An antibody Fv against an acetolactate synthase small subunit

A lysine on one of the target's loops was the most distinctive residue of this site, a positive charge beside a stretch of strands bearing both hydrophobic and charged side chains. The target was the acetolactate synthase small subunit of Candidatus Roizmanbacteria, possibly just one domain of it. Every structure and binding effect described here was predicted by computation, and none was measured.

Target sequence: MGVGTESVFKNKFMKKIHTITVISENKPGVLYRIADLFLRRKINVEELHVGKTKNPNISLFTIKIEDHEDVIGKVVKQINKIIEVYEVKYE

Starting Fv: VH: EVQLVESGGGLVQPGGSLRLSCAASGFPFSIFSMSWVRQAPGKGLEWVATINNDGSNKYYLDSVKGRFTISRDSSKNTLYLQMNSLRAEDTAVYYCAPDFTGPPGYWGQGTLVTVSS VL: DIQMTQSPSSLSASVGDRVTITCKASQNIENYLAWYQQKPGKAPKTLIYLASILQTGVPSRFSGSGSGTDFTLTISSLQPEDFATYFCLQDYSNRWTFGQGTKVEIK

Predicted starting complex, target first:
């Protein structure tokens, strides 16, 4: 007869849109290696912008993906291991 | 980790000279333009000079042009500021920074230059 | 040279307040704008670079927005450690210029 006194745990790691910012050397193959990380994790990229900064040796990536924060954190750590990457952050 | 360590400051009489150094690590120094910025006691920040990545272009604040020379040595990851004909108004803490857009705008602790008669 | 006009020059606020500081460039500087915090006797500390990117170690209550000529630094809920002077800087040109600063004081 009684219904619904059970608590419903909400998943604290709900999928959200995250923006990953990558600052790297402007060298061939950097984009490919970053994209490969997403492919291997079967993560769909919602938006990607990449271009040179005013310093032609430096590229800026802005990548938007929708996923759980723990997945984003793991990908960011992998991007940070690429030798040409100076900095990677997400929000 | 990006580190910038300024040195070479001190007390000097008007008309004297000092050479400042900035030791850089944690980023590929030779790729970035580098700048000197100063802060007089109780004042805001003031840009002093910029040198591009290979040293071929140099830019100066008008009041220091002809007296200061910015230079760099990529083999030592070091930026320099040669300051000649120093004046009381050159008294400041001097900071170096990479041109940024750029990886983190880190500030070192600076090096104090005091020009006092 | 590119002029950077910062406002207000000072403000008084209470802990928990939302604080907004603006910086206007005399010409288009795209997103080459940084925000710095400085406390008396200390070196400047970078908060925001490229107009909106939060520097590592900076609390998420700080945010930056804008592009072109109009830029904003926002502190969503002011904390006691945030009473300081804040500056904007453009490095779009090789001749850097700074805003005059905004002193944030306790009310």
């Amino acid at each position: 007869m009684g219904v619904g006194t059970e608590s419903v745990f909400k998943n604290k790691f709900m999928k959200k849109i995250h923006t990953i910012t990558v600052i790297s050397e402007n060298k061939p193959g950097v984009l490919y290696r970053i994209a490969d990380l997403f492919l291997r994790r079967k993560i769909n990229v919602e938006e990607l912008h990449v271009g040179k900064t005013k310093n032609p040796n430096i590229s800026l990536f802005t990548i938007k993906i929708e996923d759980h924060e723990d997945v984003i954190g793991k990908v960011v750590k992998q991007i940070n291991k690429i030798i040409e990457v100076y900095e990677v952050k997400y929000e | 980790e990006v580190q910038l360590v300024e040195s070479g400051g001190g007390l000097v009489q008007p008309g004297g000279s000092l050479r400042l150094s900035c030791a850089a690590s944690g980023f590929p120094f030779s790729i970035f333009s580098m700048s000197w910025v100063r802060q007089a006691p109780g004042k805001g920040l003031e840009w002093v000079a910029t040198i591009n990545n290979d040293g071929s272009n140099k830019y100066y604040l008008d009041s220091v042009k002809g007296r200061f020379t910015i230079s760099r040595d990529s083999s030592k990851n070091t930026l320099y500021l040669q300051m000649n004909s120093l004046r009381a108004e050159d008294t400041a803490v001097y900071y170096c920074a990479p041109d940024f857009t750029g990886p983190p705008g880190y500030w070192g602790q600076g090096t104090l230059v005091t020009v006092s008669s | 040279d590119i002029q950077m006009t910062q406002s207000p020059s000072s403000l008084s606020a209470s802990v928990g307040d939302r604080v907004t500081i603006t910086c206007k460039a005399s010409q288009n500087i795209e997103n080459y704008l940084a925000w710095y915090q400085q406390k008396p006797g200390k070196a400047p500390k970078t908060l925001i670079y490229l107009a909106s990117i939060l520097q590592t170690g900076v609390p998420s209550r700080f945010s930056g927005s804008g592009s072109g000529t109009d830029f904003t630094l926002t502190i969503s809920s002011l904390q006691p450690e945030d009473f300081a002077t804040y500056f904007c800087l453009q490095d779009y040109s090789n001749r850097w210029t700074f805003g005059q600063g905004t002193k944030v004081e306790i009310k």

Binder residues are marked HC or LC and numbered sequentially along each chain; unmarked residues are the target's. At the start, the lysine, K54, formed a salt bridge with LC D91 and lay against LC Y32 and HC T101. HC P28 and HC F32 rested on Y86, while LC Y49 covered I23 and hydrogen-bonded to E87 and K89. Each round was compared with the baseline, the best design so far.

Round 1 changed HC P to F at position 103, LC Y to T at 32 and LC T to Q at 56. Predicted affinity decreased. The variant had no reliable pose, so its contacts were unknown. Threonine may have been too short to replace LC Y32, which had leaned on K54 and hydrogen-bonded to its backbone.

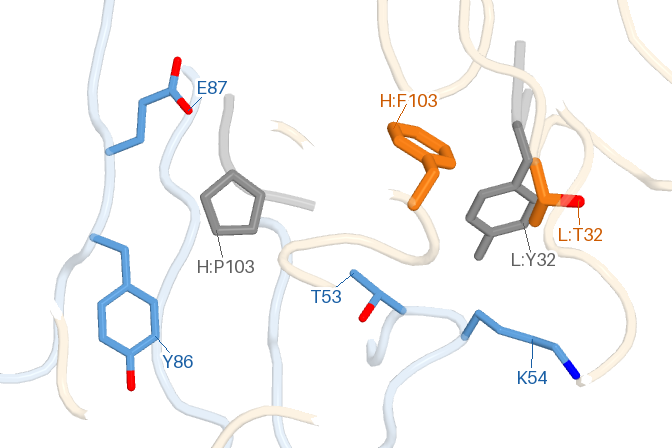
LC Y to T at 32 and HC P to F at 103 near T53, K54, Y86 and E87, with old side chains gray, new ones orange and target residues blue, as in all close-ups. Each close-up shows one of several predicted models, with close polar atoms joined by dashes; the discussion ignores those that don't recur across predictions.

Round 2 tried HC F to Y at position 32, LC Y to M at 32 and LC I to L at 53. Modelled affinity worsened, and the binder could not be placed with confidence. The substitutions added a hydroxyl to a ring that had packed against I58 and Y86, and removed the ring beside K54. Either could have been costly.

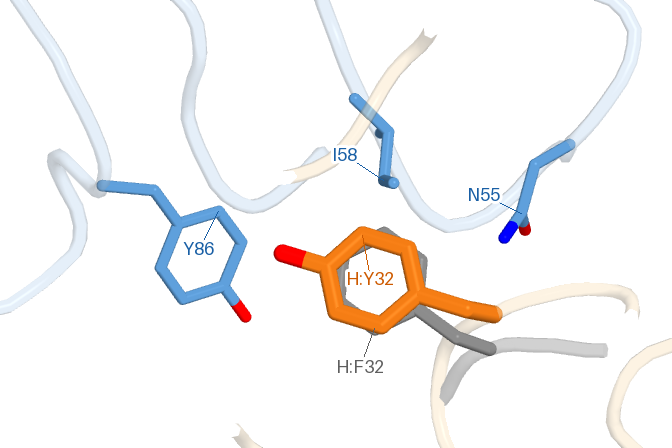
HC F to Y at 32, with N55, I58 and Y86.

With HC P to Y at position 104, LC Y to H at 49 and LC D to W at 91, round 3 was expected to give a looser partner. No dependable pose emerged. All the replaced residues had touched the target, and tryptophan could not have preserved the salt bridge from LC D91 to K54.

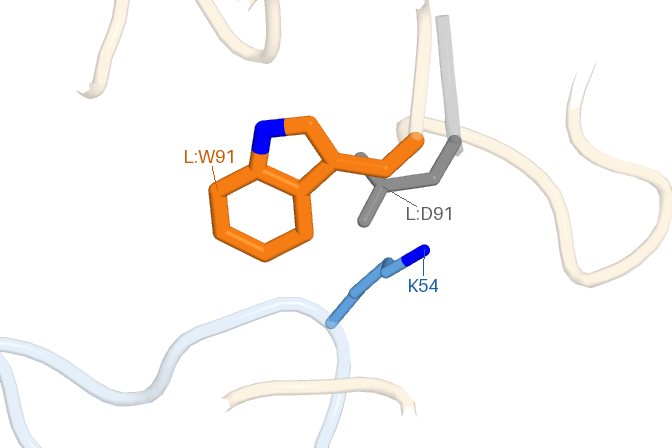
LC D to W at 91 beside K54, laid onto the baseline pose.

The round 4 variant carried HC D to Y at position 99, LC D to N at 91 and LC Y to V at 92. Its computed affinity fell. The pose was uncertain, but two negative charges near K54 were gone, plausibly weakening the attraction to that lysine.

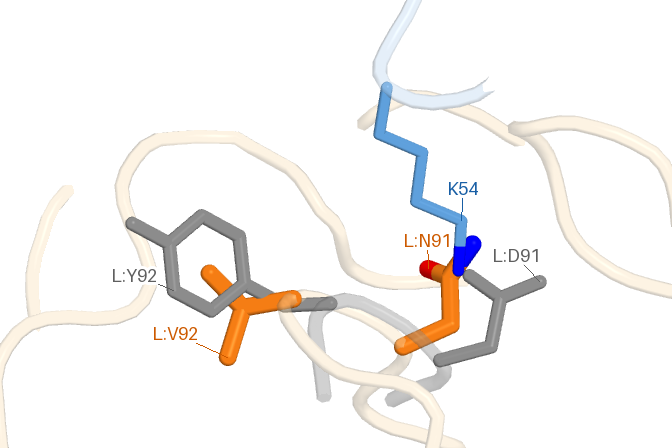
LC D to N at 91 and Y to V at 92 near K54, laid onto the baseline pose.

Round 5 brought HC D to A at position 99, LC Y to K at 49 and LC Y to R at 92. Predicted binding worsened, again without a trustworthy pose. A lysine at LC 49 would have put positive charge near K89, where the tyrosine had made a hydrogen bond, though its effect was not isolated.

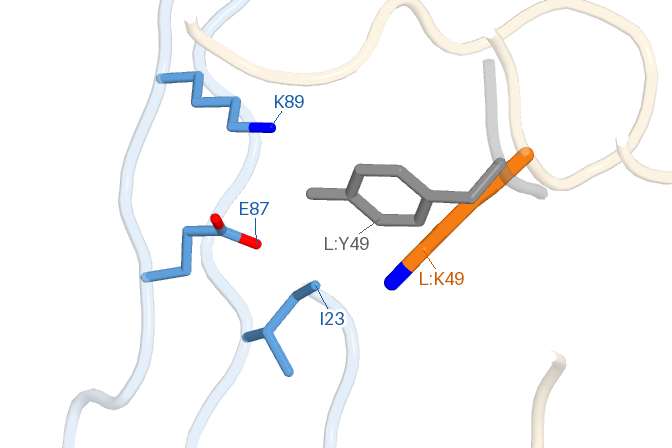
LC Y to K at 49 with I23, E87 and K89, laid onto the baseline pose.

Given LC Y to M at position 49, L to K at 50 and L to G at 54 in round 6, the target was predicted to find the binder a looser partner. Its placement was unresolved. Methionine lacked the hydroxyl that had reached E87 and K89, and glycine may have loosened the backbone that had bonded to K89.

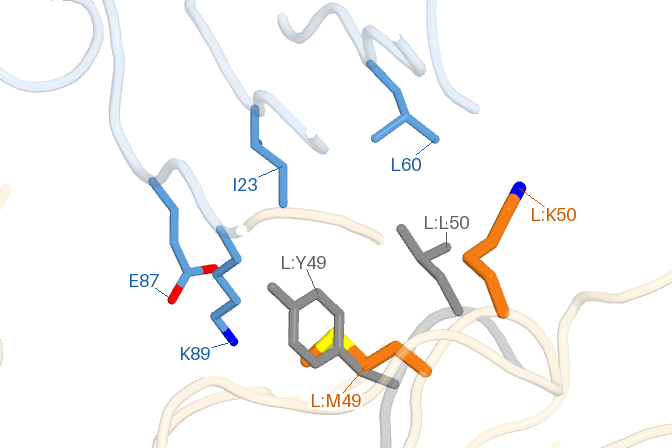
LC L to K at 50 and Y to M at 49 with I23, L60, E87 and K89, laid onto the baseline pose.

Round 7 changed HC P to R at position 28, T to E at 101 and P to M at 103. Predicted affinity increased greatly, and this became the baseline. HC R28 kept the contact with Y86 and added a hydrogen bond to the V85 backbone. In CDR-H3, where threonine had only rested against T53 and K54, HC E101 hydrogen-bonded to the former and made a salt bridge with the latter. HC M103 spread over T21, I23, E87, V88 and K89, where proline had held no lasting contact.

The pose shifted, costing the hydrogen bonds from HC I31 to N55 and from LC Y32 to K54. Better charge pairing and fuller coverage of the strands probably outweighed these losses, but no single substitution could take the credit.

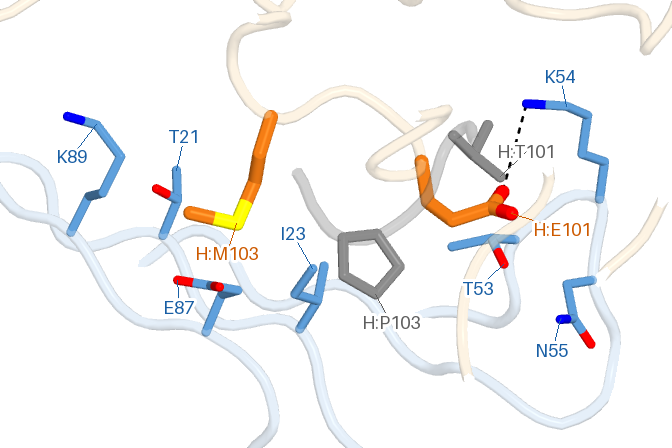
HC T to E at 101 and P to M at 103, with T21, I23, T53, K54, N55, E87 and K89.

Round 8 tried LC L to A at position 54, S to V at 93 and N to K at 94. Modelled affinity worsened sharply, and no reliable pose remained. LC N94 had lain against K54, so a lysine there may have been repelled. The other replaced residues had only grazed the target.

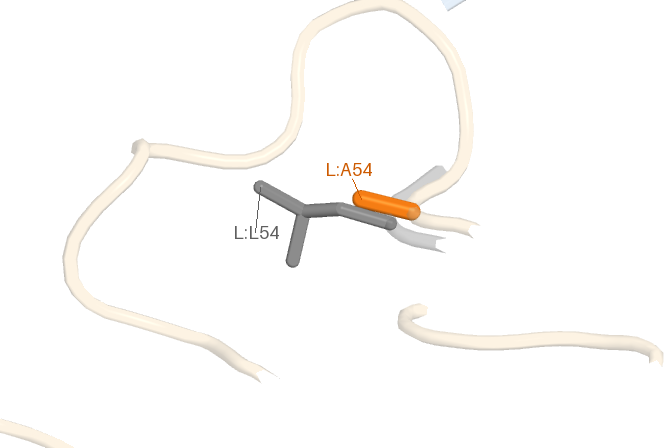
LC L to A at 54, with no target residue close enough to draw.

With HC I to H at position 31, round 9 was expected to give an essentially unchanged partner. Histidine rested on Y86 as isoleucine had, although HC F32 lost touch with I58. The position seemed to tolerate either side chain, and the baseline kept isoleucine.

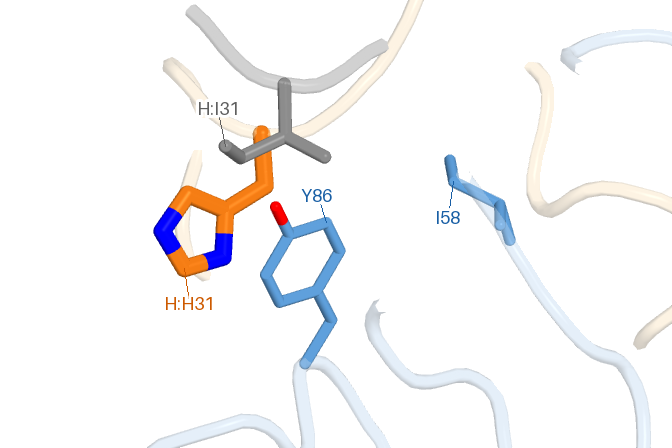
HC I to H at 31, with I58 and Y86.

The round 10 variant carried HC N to D at position 53, LC I to P at 53 and LC Y to R at 92. Computed affinity increased, making it the new baseline. LC 53 exchanged its contact with T19 for one with E91, while HC D53 only brushed N55 and N57, and LC R92 stayed at the fringe of K54. These modest changes did not clearly explain the gain.

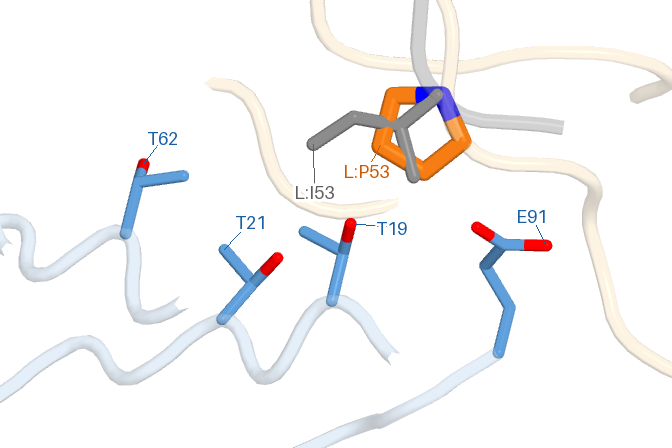
LC I to P at 53, with T19, T21, T62 and E91.

Round 11 brought HC F to W at position 100. Predicted affinity worsened, so phenylalanine stayed. The larger ring packed against I23, which the old one had only skimmed, and HC R28 and HC I31 gained hydrogen bonds. The contacts did not account for the decline, a reminder that more contact need not mean a better design.

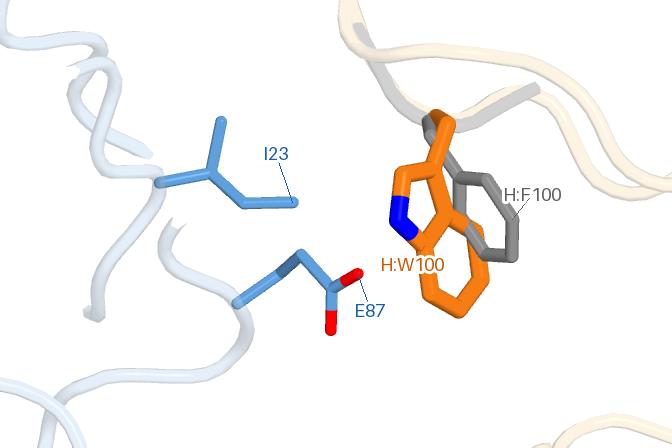
HC F to W at 100, with I23 and E87.

With HC D to K at position 99, HC F to L at 100 and LC R to F at 92, round 12 was predicted to give a much looser partner. Its pose could not be established. By then HC D99 had formed a salt bridge with K54, so reversing its charge was the likeliest cause.

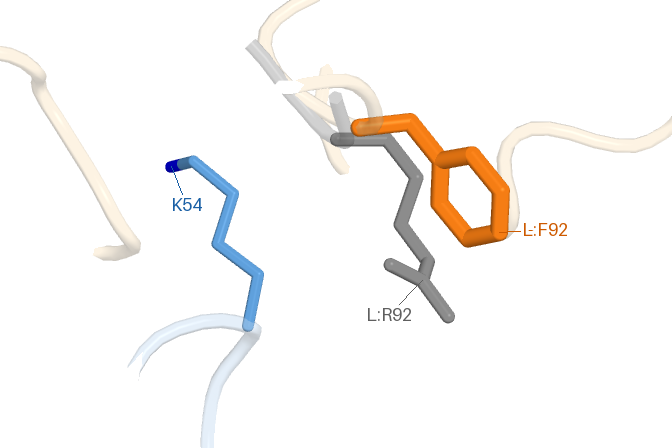
LC R to F at 92 near K54, laid onto the baseline pose.

Round 13 changed HC P to I at position 104, LC Y to W at 32 and LC N to D at 94. Modelled affinity dropped steeply. HC 104 let go of K89, LC 32 moved from L60 to T53, and LC 94 drew back from K54 despite its new negative charge. HC E101 also lost its bonds to T53 and K54, suggesting that the substitutions had disturbed the fit around that loop.

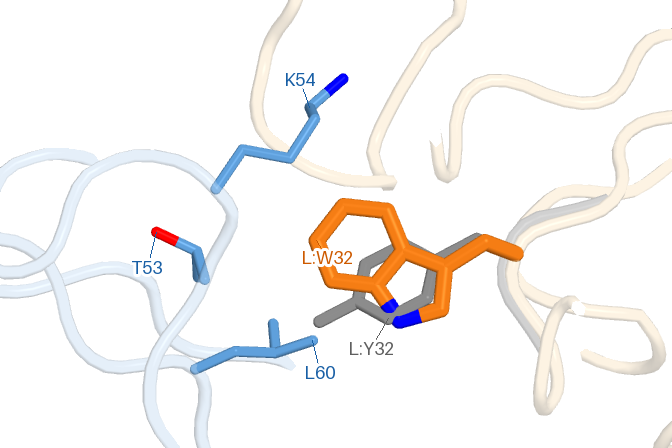
LC Y to W at 32, with T53, K54 and L60.

Round 14 tried HC F to H at position 100, HC E to I at 101 and LC N to Y at 94. Predicted binding became far worse. HC I101 still lay against T53 and K54 but could offer neither the glutamate's hydrogen bond nor its charge. HC F32 lost I23, and HC M103 lost V88. A new bond from LC Y94 to the K54 backbone apparently could not compensate.

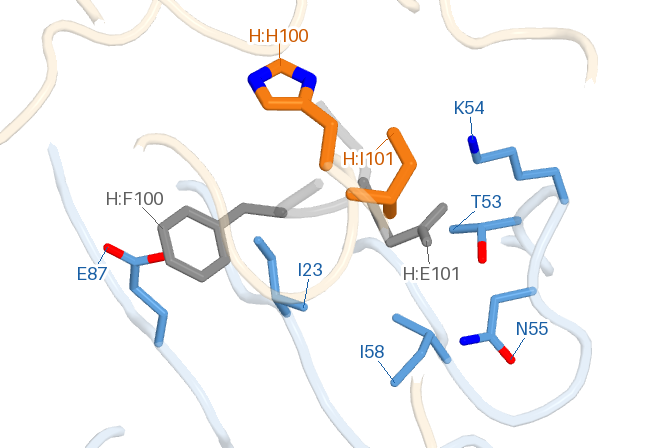
HC E to I at 101 and F to H at 100, with I23, T53, K54, N55, I58 and E87.

With LC P to M at position 53, round 15 was expected to give a tighter partner, and it became the baseline. Proline had reached only E91, whereas methionine also covered T19 and T21. LC Y49 gained a hydrogen bond to T21, and HC R28 one to the I83 backbone. The long, flexible side chain probably suited this flat strand surface.

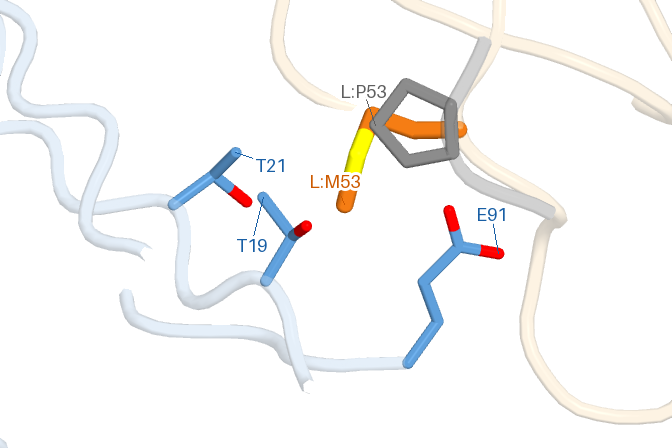
LC P to M at 53, with T19, T21 and E91.

The round 16 variant carried HC D to N at position 53, HC M to I at 103 and LC M to N at 53. Computed affinity decreased greatly. HC N53 drifted out of contact, HC I103 no longer reached E87 or V88, and LC N53 kept only E91. LC Y49 also lost T21. Both shorter replacements for methionine left strand surface uncovered, which likely contributed.

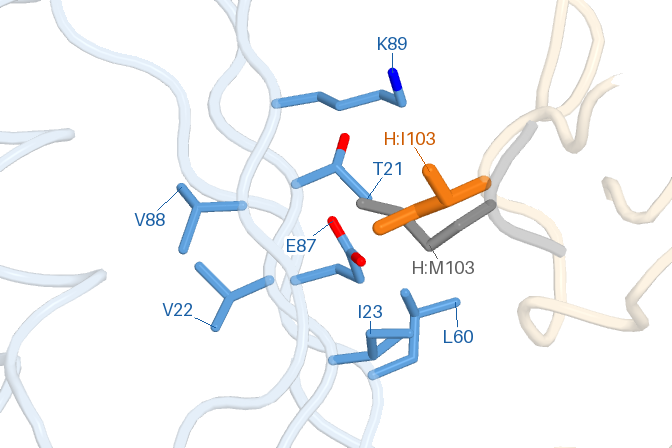
HC M to I at 103, with T21, V22, I23, L60, E87, V88 and K89.

Round 17 tested HC M to I at position 103 alone. Predicted affinity again worsened sharply, so this substitution was sufficient for a large loss. Isoleucine retained T21, I23 and K89 but missed E87 and V88, while LC Y49 lost T21 and HC E101 lost N55. Hydrophobicity was apparently not enough without methionine's unbranched reach.

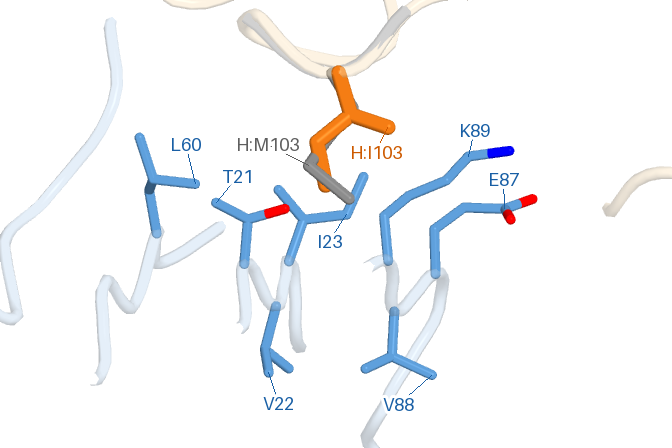
HC M to I at 103 as a lone substitution, with T21, V22, I23, L60, E87, V88 and K89.

The best design was that of round 15, which retained the changes from rounds 7 and 10 except the proline at LC 53. It had a confidently modelled interface and was predicted to bind far better than the start.

Final Fv: VH: EVQLVESGGGLVQPGGSLRLSCAASGFRFSIFSMSWVRQAPGKGLEWVATINDDGSNKYYLDSVKGRFTISRDSSKNTLYLQMNSLRAEDTAVYYCAPDFEGMPGYWGQGTLVTVSS VL: DIQMTQSPSSLSASVGDRVTITCKASQNIENYLAWYQQKPGKAPKTLIYLASMLQTGVPSRFSGSGSGTDFTLTISSLQPEDFATYFCLQDRSNRWTFGQGTKVEIK

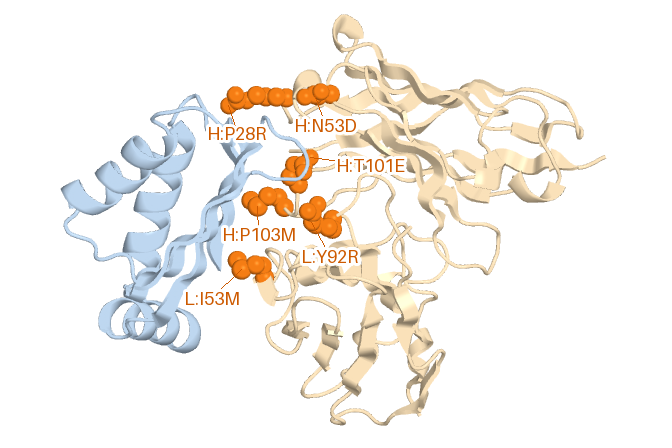
The whole final complex, with the target pale blue, the binder pale orange and side chains that differ from the start as orange spheres.

Overall, the predictions favored negative charge facing K54, supplied by HC D99 and HC E101, with LC D91 and LC N94 alongside. On the strands, they favored long, flexible hydrophobic side chains, and single substitutions supported this most directly: methionine at HC 103 across T21, I23 and E87 to K89, and methionine at LC 53 across T19, T21 and E91. HC F32 covered I23, I58 and Y86, LC Y49 hydrogen-bonded to T21, and HC R28 bonded to the backbone of I83 and V85, while HC 31 accepted isoleucine or histidine.

The predictions argued against shortening or branching the side chain at HC 103 and against tryptophan at HC 100. Less directly, since these changes came in groups, they disfavored removing the acids around K54, placing lysine against it, or replacing LC Y32 or LC Y49.